Substitutions in a minibinder against a chemotaxis protein

The target is a chemotaxis protein from an unclassified Candidatus Riflebacteria bacterium, possibly one domain of it: MIEKNKPLSIVKNESEQAILKARAQALAKEPEKIVPASELLEIITFRLGGETYGIESVYVREVYPLRDFTPLPGVPAFILGIINVRGQILSIVNLKVFFKLPGKGLGDLNKVIILHNNLMKFGLLADEIVGTASVLLSTLQLSLPTITGVGREFMKGITAENLIILDGDKLLNERKMIVHEEIAFTASK

The starting design is a 67-residue minibinder: SLPRYRDPTDEEFEEIVEVIREALGGLDEDKIRLILSLYYYDGIPPKSEDPALFDVFDEAIEEVLSR

Predicted starting complex, target first:
Amino acid sequence: MIEKNKPLSIVKNESEQAILKARAQALAKEPEKIVPASELLEIITFRLGGETYGIESVYVREVYPLRDFTPLPGVPAFILGIINVRGQILSIVNLKVFFKLPGKGLGDLNKVIILHNNLMKFGLLADEIVGTASVLLSTLQLSLPTITGVGREFMKGITAENLIILDGDKLLNERKMIVHEEIAFTASK
Amino acid sequence: SLPRYRDPTDEEFEEIVEVIREALGGLDEDKIRLILSLYYYDGIPPKSEDPALFDVFDEAIEEVLSR
């Protein structure tokens, strides 16, 4: 009776050691396959003035369909007006006016991209939401932006696929985006 | 009833967010809100290796909007 399959037991022990070693090697290789998070941008993509733009999702709270909005007197032309999103009064910025892009009026697919940081919140008017993308920061081309003048300072760069990446931090820190509370309160009545 | 039957009210949207937040446990509310808004209003599905994530969103939408 061959109850002495110790070679199989020994082989199984060696096989278990090999499996554990392979798992350890796989864990050690994980850092080599991972692109550093600081170099990878997660992007919301949208249409604006015939081009496709992107903004990092870390600056985006949500996307809201454009319904009724309240125009404001006495504000810069690039402020479309205000909306109420679940009790929050937000201004809507028309980047086509701000960047002096070619523009039509409002369409049926318009969305408001609600930007936010710790101090500021406002909406960007988009012609249409396209989707999402992941972009390596190191691959952005900085030297030949298609946007001239005012818009250039708000760009992070352009991808090889001609996706124009906006700088959400600079947009959120732009003082021209501020609408005084008194104006917004009066118009919301 | 289908998840995209109609647009939610603001109250219904927040209720859907809460149902998803309870079901997932680990995803923060701001991320849920962004994913839900892209999914429901724009037809852009959640990016995930796990298809069961879609079921959580669809079930929450149907639960709230079928009332």

The site lies mainly on the target's strands, where nonpolar Ile44, Val63, Pro65 and Ile129 are accompanied by charged Glu42, Arg61, Glu62 and Lys111. Neighbouring loops contribute Arg67 and Arg86. At the start, the binder lays its second helix against the strands and its first helix against Arg86, while its Asp7 pairs with Arg67. Both chains have a position 42 and an Ile44, so watch which is meant. All structures here are modelled, and every effect on binding is a prediction rather than a measurement.

1. D10N+L38Y+Y41E is predicted to be severely damaging relative to the starting design. Originally, binder Asp10 hydrogen-bonds to target Tyr64 and the Arg86 backbone, while Leu38 and Tyr41, both in helix 2, rest on target Ile44, Val63 and Pro65. The variant cannot be placed reliably, so its contacts are unknown. It removes a charge near an arginine, enlarges a packed side chain and swaps a ring for an acid, and any of these could be responsible. The starting design remains the current lead.

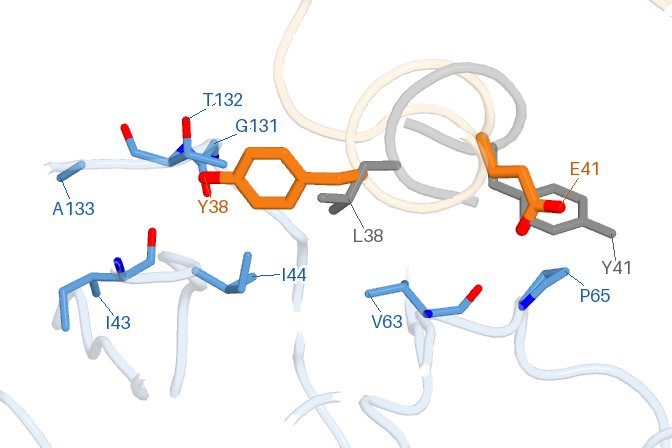
L38Y and Y41E are laid onto the earlier pose near target Ile44, Val63 and Pro65, with old side chains gray, new ones orange and target residues blue. Throughout, dashed lines are the polar contacts of just the one model drawn; the description keeps to bonds found in a majority of the models.

2. I44E is predicted to be tolerated, with no clear gain or loss. Binder Ile44, in the loop after helix 2, lies against target Gly131, whereas glutamate finds no lasting partner. Elsewhere, the salt bridge from binder Asp42 to target Lys111 disappears and binder Ser37 gains packing on target Glu62. Such changes may offset one another, or the loop contact may be worth little. The substitution is not kept.

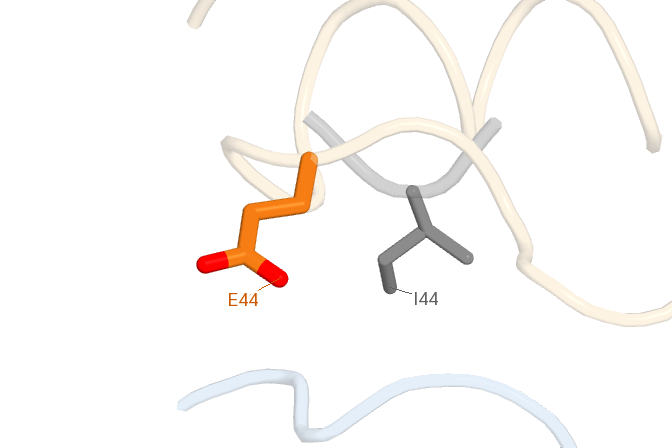
I44E is shown with the old binder laid onto the new pose and no target residue close enough to draw.

3. L38F gives a poorer predicted binder. Leucine at this helix 2 position sits on target Ile44 and Val63, and phenylalanine reaches Ile129 and Thr132 as well. However, the binder shifts, losing the hydrogen bond from its Asp10 to target Tyr64 and the contact from its Ile44 to target Gly131. The rigid ring probably fits less well than leucine, so touching more residues need not mean better packing. Leu38 stays.

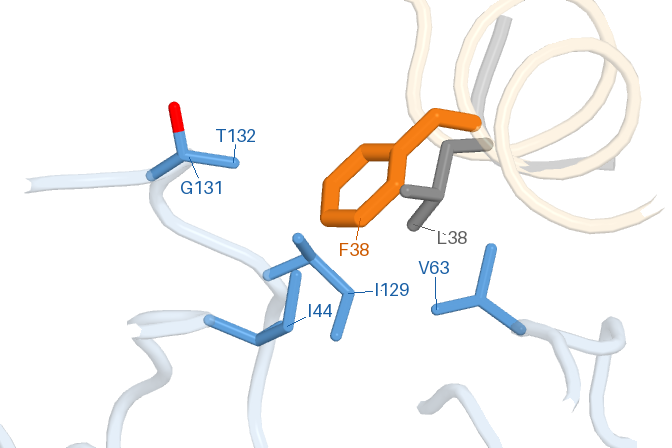
L38F is shown among target Ile44, Val63, Ile129 and Thr132, with the old binder laid onto the new pose.

4. D42E is predicted to be advantageous. Binder Asp42, at the end of helix 2, already forms a salt bridge with target Lys111 and touches Ile129. Glutamate keeps both contacts and also packs against the lysine. Its extra methylene plausibly adds nonpolar contact while letting the charges meet comfortably. The pose adjusts, bringing binder Ser37 against target Glu62 and breaking the bond from binder Asp10 to target Tyr64. This variant becomes the current lead.

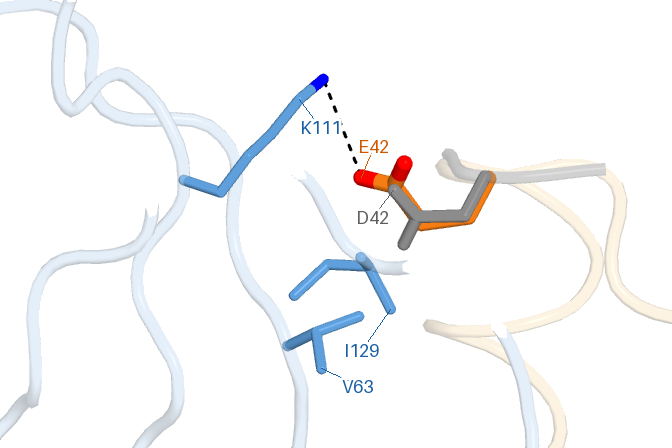
D42E is shown beside target Val63, Lys111 and Ile129.

5. E42R produces a much poorer predicted binder. Where binder Glu42 pairs with target Lys111 and packs on Ile129, arginine only grazes Ile129. The likely cause is charge reversal, which replaces attraction to the lysine with repulsion. A restored hydrogen bond from binder Asp10 to target Tyr64 does not compensate, and the current lead keeps its glutamate.

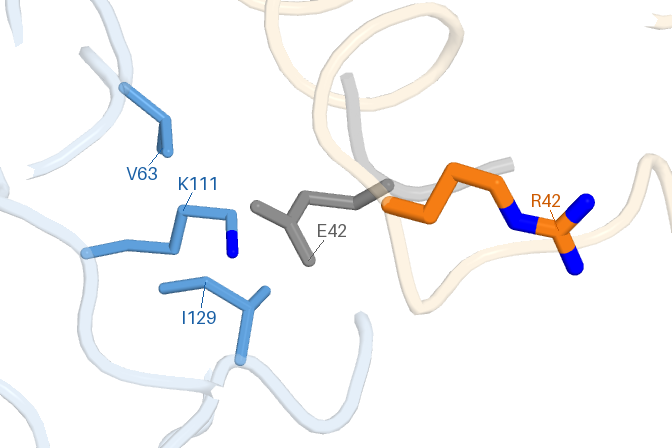
E42R is shown with target Val63, Lys111 and Ile129.

6. K47G is predicted to be tolerated, leaving binding about the same. In the current lead, this binder loop lysine only brushes target Thr132, and glycine makes no steady contact. The pose moves and binder Asp10 loses its hydrogen bond to the target Arg86 backbone, apparently at little cost. The lysine side chain seems dispensable, but glycine is not adopted.

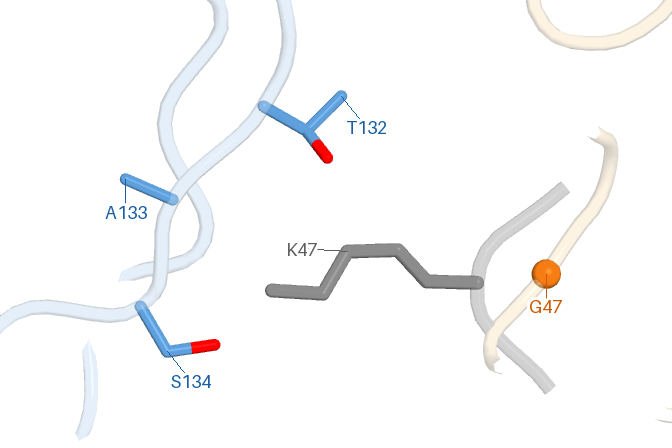
K47G is shown near target Thr132, Ala133 and Ser134.

7. Y41E, this time alone, is predicted to be damaging. Both tyrosine and glutamate touch target Pro65 from helix 2, but an aromatic ring offers proline a broad face that a flexible acid cannot. Poorer packing may explain why the binder shifts and its Leu38 leaves target Ile44. This substitution could account for part of the loss in trial 1, and Tyr41 is retained.

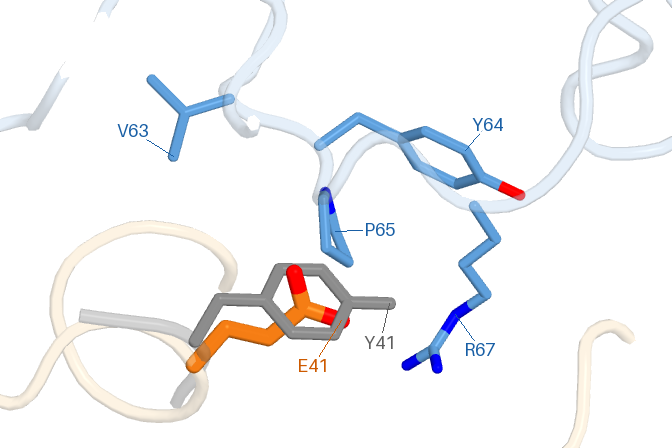
Y41E is shown alongside target Val63, Tyr64, Pro65 and Arg67.

8. G25P yields a better predicted binder. Neither residue at this binder loop position steadily touches the target, and the only contact change is the loss of binder Asp10's hydrogen bond to the target Arg86 backbone. The contacts therefore do not explain the gain. Proline restricts backbone motion and may stiffen the link between the first two helices. The variant becomes the current lead.

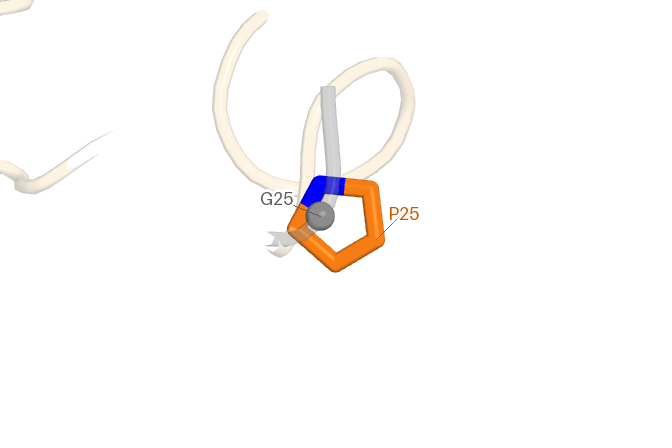
G25P is shown with no target residue near enough to draw.

9. P3R+D30E+K31R is predicted to be tolerated, with no net change. Binder position 3 stays clear of the target. In helix 2, Asp30 rests on target His116, whereas Glu30 only skims His116 and Arg61. Arg31 forms a salt bridge with target Glu42 that Lys31 lacks. Meanwhile, binder Leu34 loses its packing on target Ile44 and a backbone hydrogen bond to Arg61, which may cancel the benefit of the new charge pair. The current lead is unchanged.

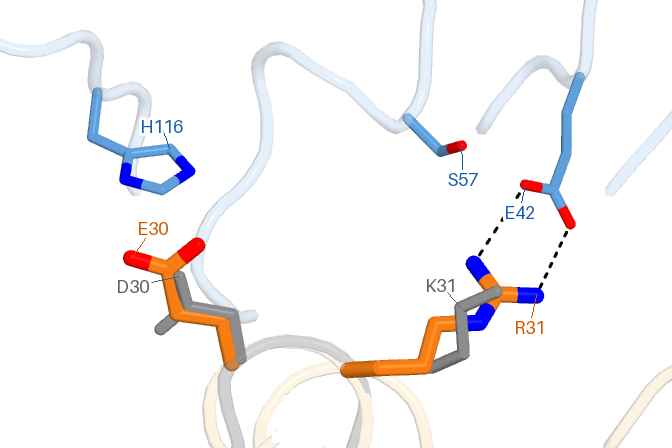
D30E and K31R are shown near target Glu42, Ser57 and His116, with the old binder laid onto the new pose.

10. D30E+K31R+P45R+K47A is predicted to be advantageous. Binder Glu30 and Arg31 behave as in trial 9, and Leu34 again loses contacts. The new feature is the loop after helix 2. Arg45 lightly touches target Thr132, which Pro45 does not, and Ala47 hydrogen-bonds to Thr132 through its backbone, replacing the lysine's glancing contacts. Binder Pro46 now packs on Thr132, and Ser48 hydrogen-bonds to target Glu42. The comparison suggests that a better-seated loop supplies the gain, though no single substitution can be credited. All four enter the current lead.

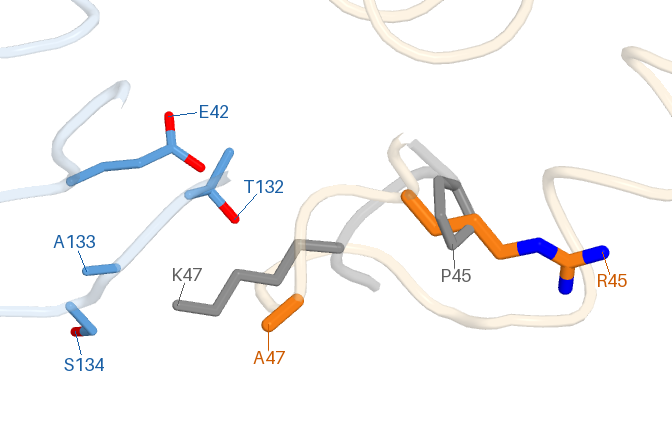
K47A and P45R are shown with target Glu42, Thr132, Ala133 and Ser134.

11. F13Y+R31K+L34F+I44S makes a far poorer predicted binder. In helix 1, Tyr13 packs on target Arg86 as Phe13 does. In helix 2, Lys31 gives up the salt bridge to target Glu42, and Phe34 adds target Ile44 and Ser57 to leucine's contacts with Val60 and Arg61. Binder Ile44 now covers target Ile129, Val130 and Gly131, but serine scarcely reaches Gly131. Binder Ser48 also loses its bond to target Glu42. Weaker loop attachment or crowding at position 34 could be responsible, and the set is discarded.

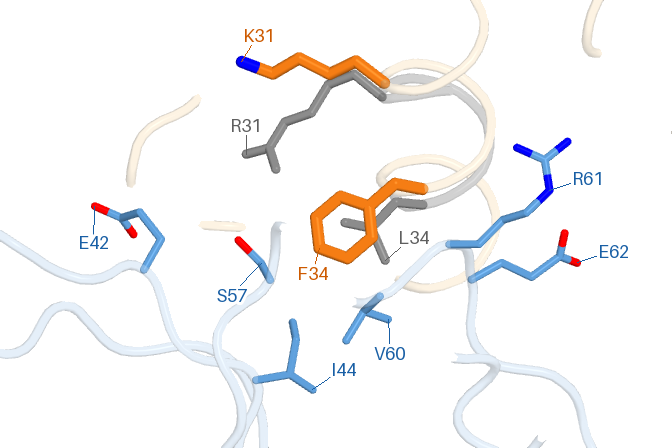
L34F and R31K are shown among target Glu42, Ile44, Ser57, Val60, Arg61 and Glu62.

12. D10W+L38M+E42L is predicted to be strongly damaging. Binder Trp10 still lies against target Arg86 but lacks aspartate's charge and its hydrogen bond to the backbone. Met38 extends leucine's contacts to target Gly131 and Thr132. Leu42 packs on target Val63, Lys111 and Ile129 but cannot form a salt bridge. The pose shifts, and binder Glu14 loses its own salt bridge to target Arg86. Extra nonpolar contact seems a poor trade for two charge pairs, although the individual effects cannot be separated. None is kept.

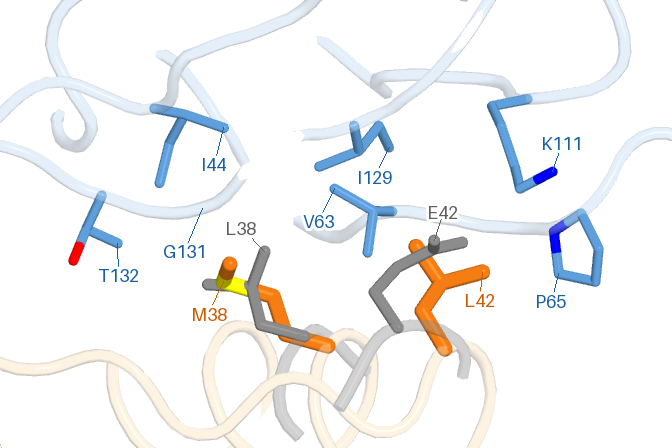
L38M and E42L are shown with target Ile44, Val63, Pro65, Lys111 and Ile129.

13. With E14Y+E30N+L38A+E42K, the design is a much poorer predicted binder. Tyr14 in helix 1 hardly touches target Arg86, with which glutamate forms a salt bridge. Asn30 keeps only a faint contact with target Arg61. Ala38 reaches target Val63 but no longer Ile44, and Lys42 loses both Lys111 and Ile129 as the binder shifts. Trial 5 makes the positive charge at binder position 42 a likely contributor, but the other losses may matter too. The current lead stands.

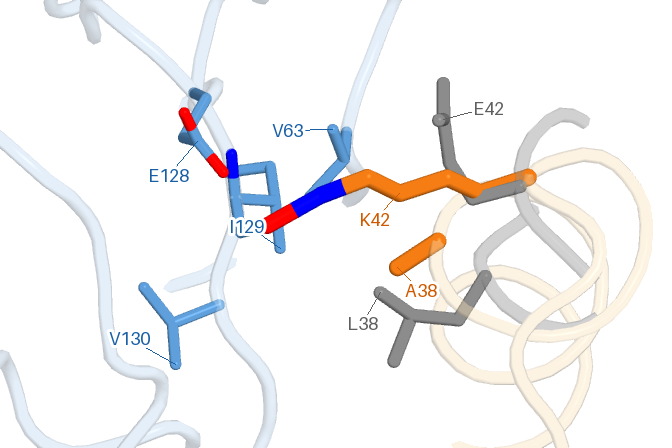
E42K and L38A are shown near target Val63, Glu128, Ile129 and Val130, with the old binder laid onto the new pose.

14. Y5F is predicted to be tolerated and essentially neutral. Neither ring in the binder's N-terminal loop makes lasting contact with the target, so the hydroxyl appears to have no role at the interface. Tyr5 stays.

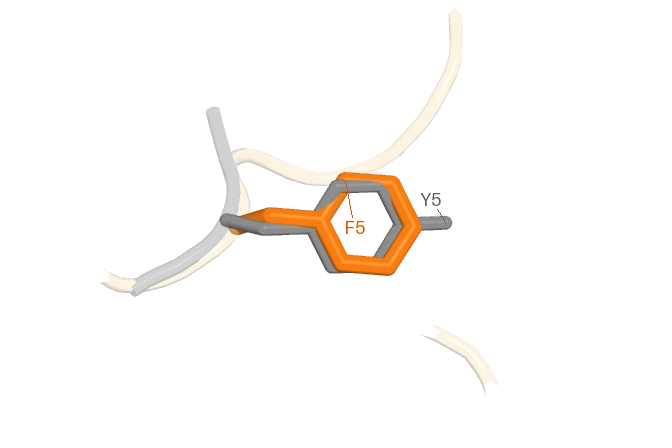
Y5F is shown with the old binder laid onto the new pose and no target residue within drawing distance.

15. P3R+R4P+L53I gives a better predicted binder. Binder positions 3 and 4 lie in the N-terminal loop and position 53 in helix 3, and none steadily contacts the target before or after. Binder Leu34 regains packing on target Glu62, but this hardly explains the result. An indirect effect on the binder's own shape is possible. All three substitutions are carried forward.

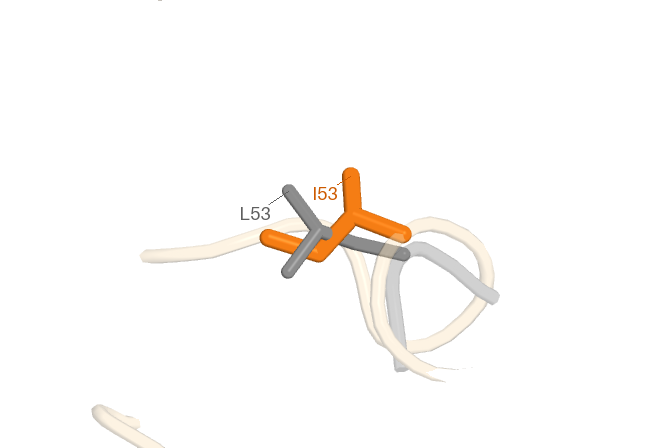
L53I is shown with no target residue close enough to include.

The design from trial 15 is the best overall, a far better predicted binder than the start, with a confidently modelled interface. It carries P3R+R4P+G25P+D30E+K31R+D42E+P45R+K47A+L53I: SLRPYRDPTDEEFEEIVEVIREALPGLDEERIRLILSLYYYEGIRPASEDPAIFDVFDEAIEEVLSR

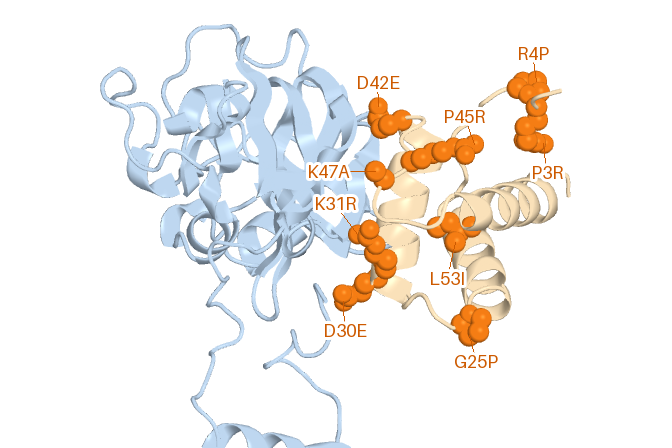
The final complex has the target in pale blue, the binder in pale orange and side chains that differ from the start as orange spheres.

The predictions favor a binder whose second helix carries the interface. The best-supported choices are leucine at binder position 38 against target Ile44 and Val63, tyrosine at 41 against Pro65, and glutamate at 42 against Lys111 and Ile129. Binder Leu34 and Ser37 complete this surface along target Val60 to Val63.

Around that core, the favored design places binder Asp7 by target Arg67, and Asp10, Phe13 and Glu14 by Arg86. Binder Arg31 and Ser48 engage target Glu42, and the loop after helix 2 settles against Thr132. These features are less certain because none is tested alone. Away from the interface, the predictions favor proline at binder position 25.

They disfavor a positive charge at binder position 42, an aromatic ring at 38 and an acid at 41, as well as combinations that give up the salt bridges to target Lys111 and Arg86.